# Fitting a minibinder to an actinomycete nucleotidyltransferase

A histidine, whose ring can both form hydrogen bonds and pack against other side chains, sits on a helix of this nucleotidyltransferase from Actinomycetes. That helix, a nearby strand and loops carrying acidic residues make up the site for an 89-residue minibinder. All structures and binding effects here come from evaluating computer models, and none has been measured.

Target sequence: MNSQIKTIKQIAKEHKVLGHAMSFGDWVIATNRIWNDERAAYDHFATLYKRTDTDHAVHMTDSEEAFLDEGHATAWAIGMAATYDDDQASR

Starting binder: RTLEEWTEESIEYLRRGLRYFQSKASAGEVDEDELPAAEVLIDAIASIIADARREGDDDEMRELIEELRELRDELLALRDEMEEILEEQ

Here is the predicted structure of the unmutated complex.
Amino acid sequence: MNSQIKTIKQIAKEHKVLGHAMSFGDWVIATNRIWNDERAAYDHFATLYKRTDTDHAVHMTDSEEAFLDEGHATAWAIGMAATYDDDQASR
Amino acid sequence: RTLEEWTEESIEYLRRGLRYFQSKASAGEVDEDELPAAEVLIDAIASIIADARREGDDDEMRELIEELRELRDELLALRDEMEEILEEQ
Repeated sequence: MNSQIKTIKQIAKEHKVLGHAMSFGDWVIATNRIWNDERAAYDHFATLYKRTDTDHAVHMTDSEEAFLDEGHATAWAIGMAATYDDDQASR
Repeated sequence: RTLEEWTEESIEYLRRGLRYFQSKASAGEVDEDELPAAEVLIDAIASIIADARREGDDDEMRELIEELRELRDELLALRDEMEEILEEQ
């Protein structure tokens, strides 16, 4: 699996129009939305990045399911970040 | 997947996030960007409650909304605690 390192500024720019990005400890959490004609509503998604240094982060995972709104997507991303921290700490 | 199932799953993820903030506060390891993160999570809870109220109105959904309110209240209190920790540094 290929991981692409991005700058924090690049991540923020990519998500600015259709979502948002924020720092969360060693993580960057980002959301996105895509219009779904069948539901007449937005599908919401989240992406989780792990910081490698002050200015860079590497992609870790994307949500595979669409969420009902940005709140659900955000909750997922924070919960996954906490899950990854637990796996690293208590393995 | 029903709205109730979506809401229950989100509650589980929100509880994990709350435990993360609790751990940071207990260890005194709070930094400045964790306050904005807590605020985003508080806003996420408000959005989930709004969705639940628009699409559900049965007793099960009302119980889930109460759980979400409790989580929001806990996170608000924790945010205040984290602010105090940062001021002490």

At the start, binder helix 1 runs along the target from the loop around F67, past H72, to T83. Binder helix 2 runs back from target F24 to target D69. Each variant is made from the best design so far and compared with it.

## Helix 1 along the target helix

What does Y13S, in the middle of binder helix 1, do to binding?

Predicted affinity increases, and the swap is kept. The tyrosine lies across target A75, W76 and G79, whereas serine touches only A75, and binder Y20 gains contact with target D85. The smaller residue may let the helix settle differently, but the contacts do not clearly explain the gain.

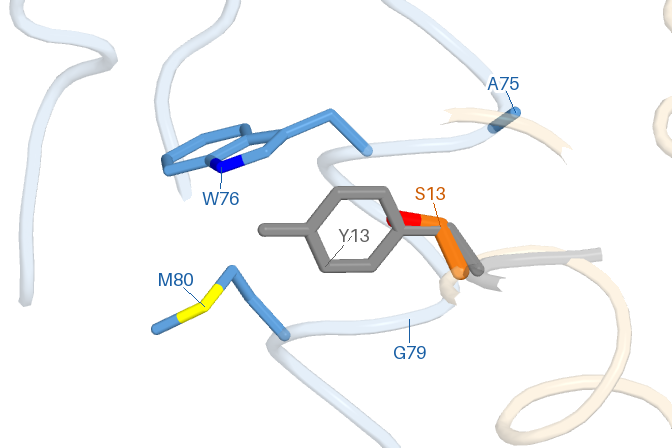
Y13S beside target A75, W76 and G79, with the old side chain in gray, the new one in orange and target residues in blue. These views use one predicted model apiece and draw its polar contacts as dashes; a bond that most other predictions lack is treated as absent in the text.

How does S10N, a turn earlier on the same helix, fare?

It is a far poorer predicted binder, so serine stays. Binder S10 hydrogen-bonds to target H72, while the asparagine variant cannot be placed reliably on the target. Asparagine can also form hydrogen bonds, which suggests that the trouble lies in its size or geometry.

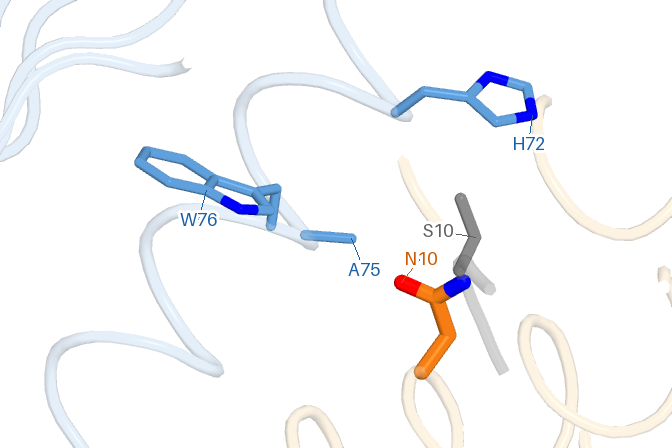
S10N with target H72, A75 and W76.

What happens when W6I exchanges a large ring for a branched chain?

The swap is predicted to be helpful and is carried forward. Tryptophan rests on target A66 and F67, whereas isoleucine packs against target H72. Farther along, binder R16 trades packing on target G79 for A82 and gains a salt bridge with target D86. Binder F21 meets target F24, and binder Y20 leaves target D85. The benefit may therefore come from a better fit along the whole helix.

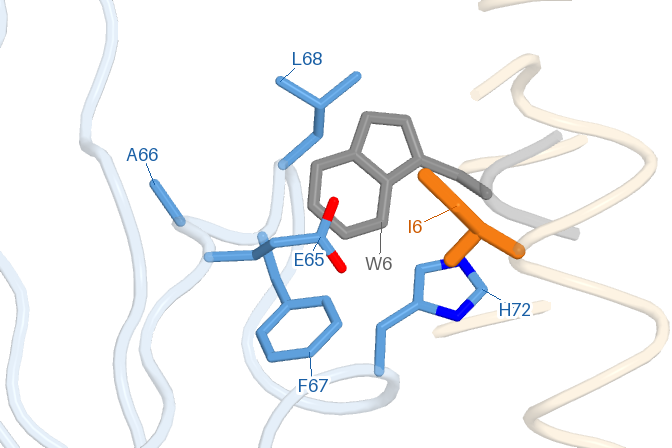
W6I among target A66, F67, L68 and H72.

And if the same position becomes small and polar, with I6S?

Predicted affinity decreases, and isoleucine is retained. Serine only grazes target H72, the salt bridge from binder R16 to target D86 disappears, and binder F21 comes off target F24. Taken with the tryptophan result, this points to a medium-sized hydrophobic side chain at position 6.

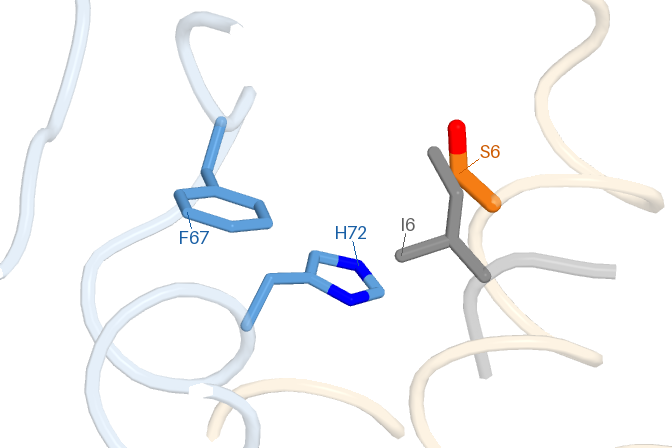
I6S next to target F67 and H72.

## The ends of helix 2

What comes of replacing two binder aspartates at once, with D33K and D51G?

Predicted affinity is about the same, and the pair is not adopted. Position 33 makes no lasting target contact as either residue. Glycine removes the negative charge that binder D51 holds near target D69, but also its packing there, while binder E34 gains a hydrogen bond to the backbone of target G25. These effects may offset one another, though the paired swaps cannot be judged separately.

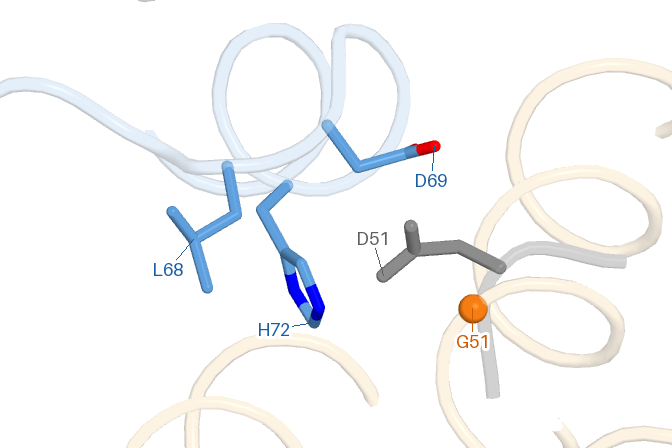
D51G near target L68, D69 and H72.

## The contact face of helix 1

How does the interface respond to S10K?

This swap is expected to reduce affinity sharply and is discarded. Where serine bonds to target H72, lysine leaves the model without a dependable binding arrangement. As with asparagine, a plausible reading is that the space beside the histidine takes only a short side chain.

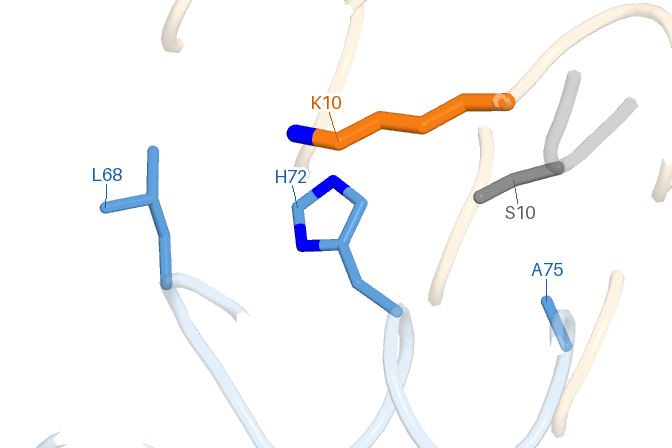
S10K with target L68, H72 and A75.

Does Y20L, which replaces an aromatic side chain with an aliphatic one, change anything?

It is predicted to be harmless but brings no gain, so tyrosine remains. Both residues lie against target F24. Hydrophobic contact seems sufficient here, with no evident need for the tyrosine's ring or hydroxyl.

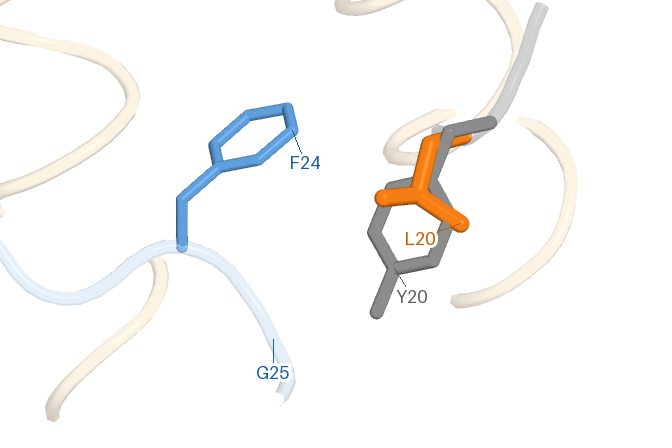
Y20L beside target F24 and G25.

What is the effect of a long, charged side chain at position 13, through S13K?

Predicted affinity hardly moves, and the best design so far keeps serine. Serine touches target A75 and, in this comparison, hydrogen-bonds to its backbone. Lysine lacks that bond but stretches over target A75 and G79, while binder R16 loses its hydrogen bond to target T83. The added packing may roughly balance the lost bonds.

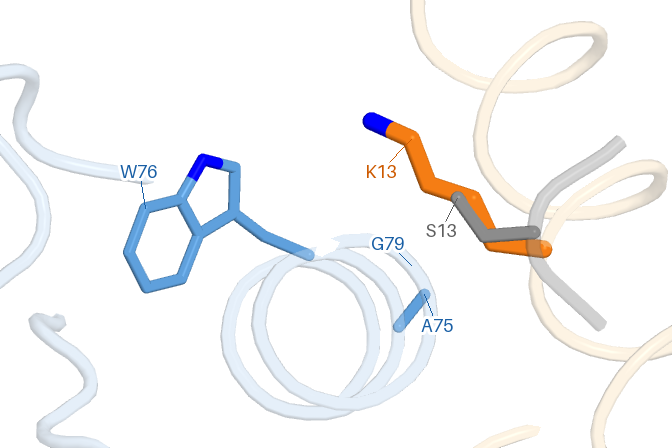
S13K alongside target A75, W76 and G79.

## Around the target histidine

What follows when I48A shortens a side chain on binder helix 2?

Predicted affinity decreases greatly, and the swap is dropped. Isoleucine covers target G71 and H72, whereas alanine scarcely reaches H72 and the binder shifts position. Binder V40 picks up target T74, but binder I6 and S10 lose their contacts with H72, and binder S13 its packing on target A75. Because glycine has no side chain, isoleucine probably fills the space over G71 and helps keep both helices seated.

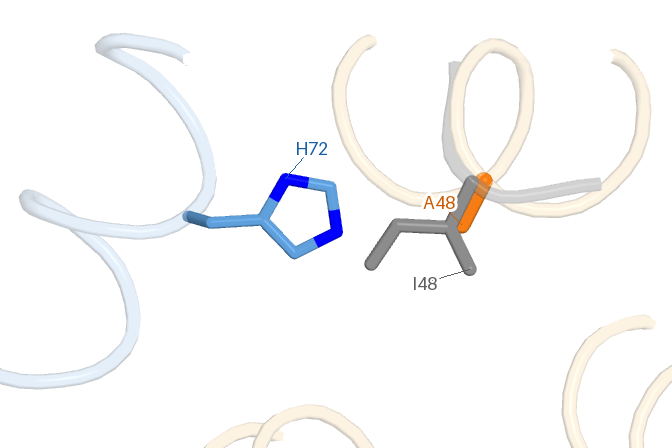
I48A beside target H72.

What about R1Q at the binder's N-terminus together with I48V?

The result is a much poorer predicted binder, and neither swap is kept. Before the swaps, binder R1 forms a salt bridge with target E65 and binder I48 lies on target G71 and H72. Afterwards, no trustworthy bound structure emerges. Valine's shorter reach would fit the alanine result, but the lost charge could also be responsible.

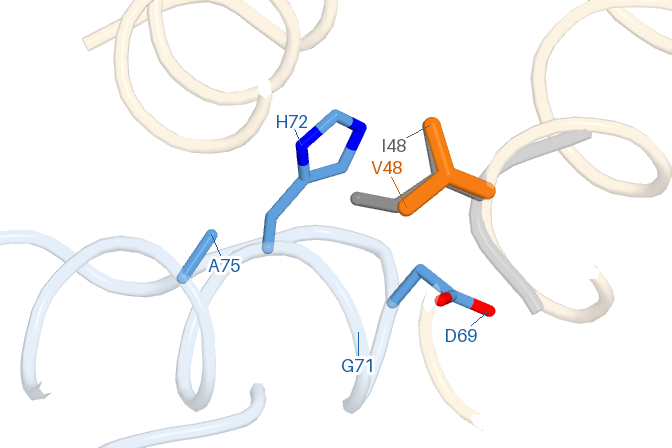
I48V with target D69, G71, H72 and A75.

How does T7A, early in binder helix 1, turn out?

It is predicted to be very harmful, so threonine stays. Binder T7 only brushes target H72, yet the alanine variant has no well-defined placement on the target. So light a contact does not explain the loss, although threonine might help shape the surface around the histidine.

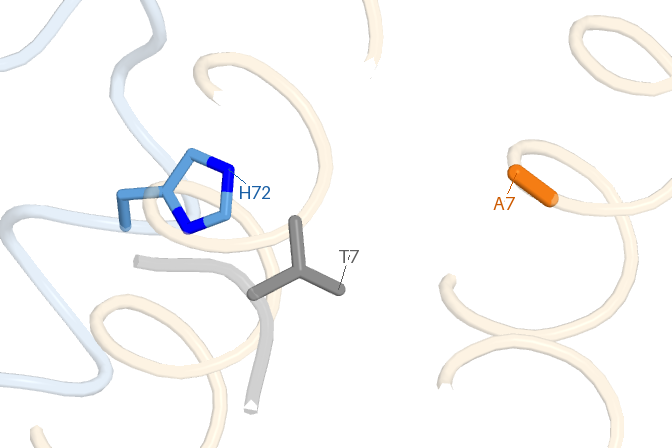
T7A next to target H72.

What happens when S10H and R16F put two rings on helix 1?

Predicted affinity falls steeply, and both swaps are left behind. Binder H10 still hydrogen-bonds to target H72 and adds packing on H72 and A75. Binder F16 touches target F24 and A82, but gives up arginine's hydrogen bond to target T83 and salt bridge with target D86.

Elsewhere, binder Y20 gains contacts with target G25 and binder V40 with target H20, while binder I6 comes off target H72 and binder D51 stops packing against target D69. Crowding at position 10, the lost polar bonds at position 16, or both may outweigh the new contacts.

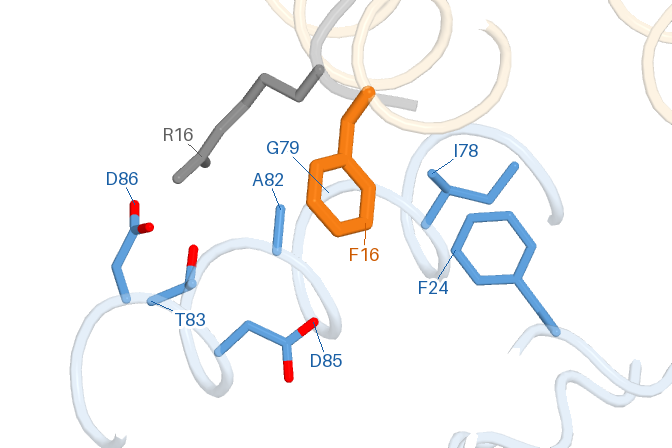
R16F among target F24, A82, T83 and D86.

## The acidic loops and the strand

What does S47L, a polar-to-hydrophobic swap on helix 2, do?

It is expected to reduce affinity and is not retained. Serine hydrogen-bonds to target D69, while leucine leans on target G71 instead. New contacts from binder Y20 to target G25 and from binder A37 to target M22 apparently do not compensate. The target's carboxylate probably prefers a hydroxyl neighbor to a hydrocarbon.

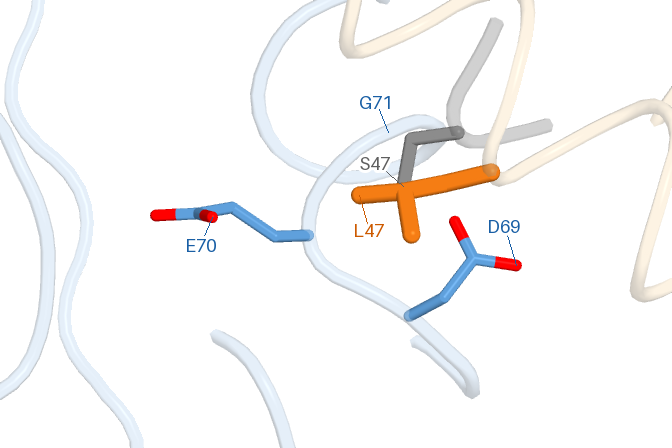
S47L beside target D69, E70 and G71.

How does the binder fare with F21E on helix 1 and A52S on helix 2?

It becomes a better predicted binder, and both swaps are carried forward. Phenylalanine packs against target F24, which glutamate only skims, and position 52 has no consistent target contact before or after. Meanwhile, binder V40 reaches target F24 and binder R16 gains a hydrogen bond to the backbone of target G79. The benefit may come through these indirect adjustments, and it cannot be assigned to either swap alone.

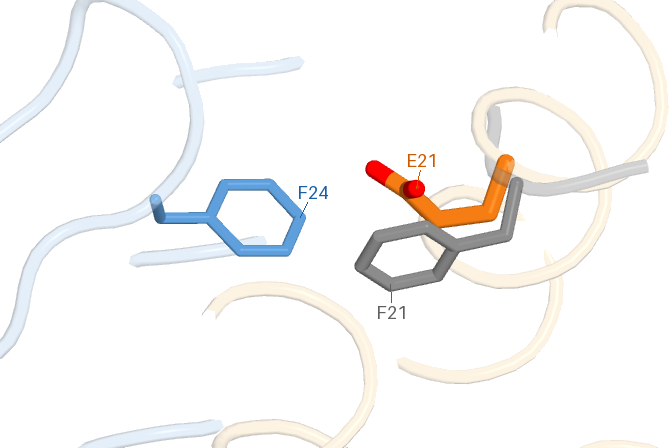
F21E next to target F24.

What does D33K do by itself in this design?

Predicted affinity increases, and the lysine joins the best design so far. Aspartate makes no stable contact with the target, whereas lysine lies against target G25 and forms a salt bridge with target D26. Binder I6 also gains contact with target F67. A positive charge facing an acidic loop is a likely source of the gain. The same swap made no lasting contact when paired with D51G, before F21E and A52S were present, so its effect seems to depend on the rest of the binder.

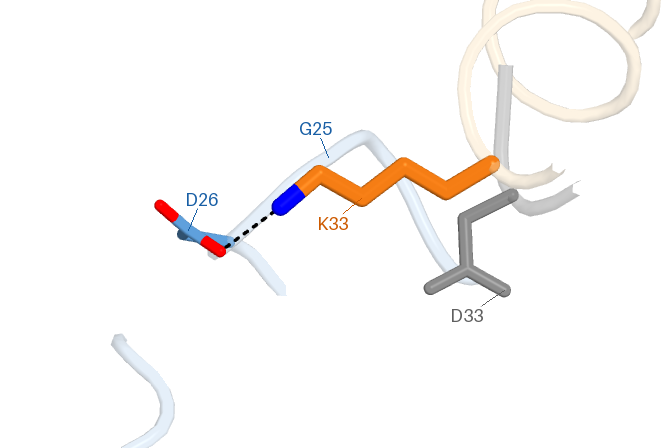
D33K with target G25 and D26.

## The middle of helix 1

What results when S10L and S13I make two binder serines hydrophobic?

The pair is predicted to be severely harmful and is set aside. Binder S10 bonds to target H72 and binder S13 touches target A75, but the variant yields no credible bound arrangement. Position 10 is the likelier cause, since every variant that enlarges it fares badly while position 13 tolerates lysine. A contribution from the isoleucine cannot be excluded.

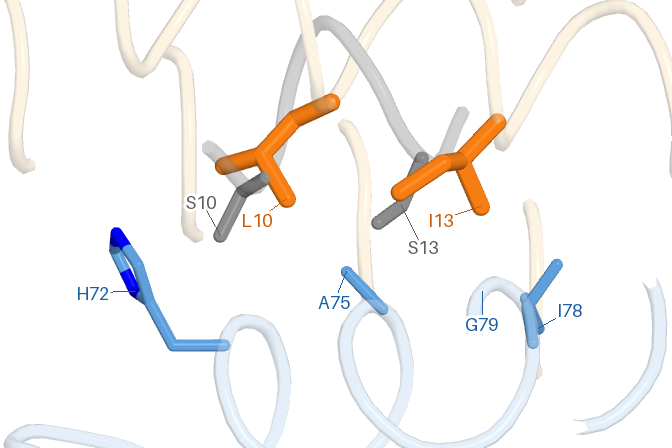
S10L and S13I with target H72, A75, I78 and G79.

## The whole interface

The best design overall carries W6I, Y13S, F21E, D33K and A52S. It is a far better predicted binder than the starting design, and its interface is modelled with confidence.

Final binder: RTLEEITEESIESLRRGLRYEQSKASAGEVDEKELPAAEVLIDAIASIIADSRREGDDDEMRELIEELRELRDELLALRDEMEEILEEQ

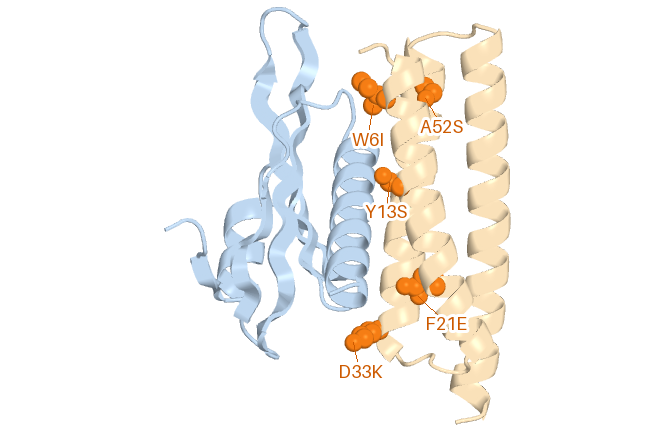
The final complex, with the target in pale blue, the binder in pale orange and side chains that differ from the start as orange spheres.

The predictions favor a close fit around target H72. On the binder, that means a small hydrogen-bonding serine at position 10, a medium-sized hydrophobic residue at 6, threonine at 7, and isoleucine at 48 to cover target G71 as well. Binder L14, A37, V40, L41 and A44 add nonpolar packing against the target's helix and strand, although no variant tests them.

Around this center, the models favor partners for the target's acidic residues: binder S47 for target D69, binder K33 for target D26, and probably binder R16 for target D86 and binder R1 for target E65, though each arginine is changed only alongside another swap. Binder positions 13 and 20 are more forgiving. Serine is preferred to tyrosine at 13, with lysine about equal to serine, and either tyrosine or leucine serves at 20.

The predictions argue against enlarging binder position 10, shrinking 7 or 48, placing tryptophan or serine at 6, and trading the hydroxyl at 47 for a bulky hydrophobic group.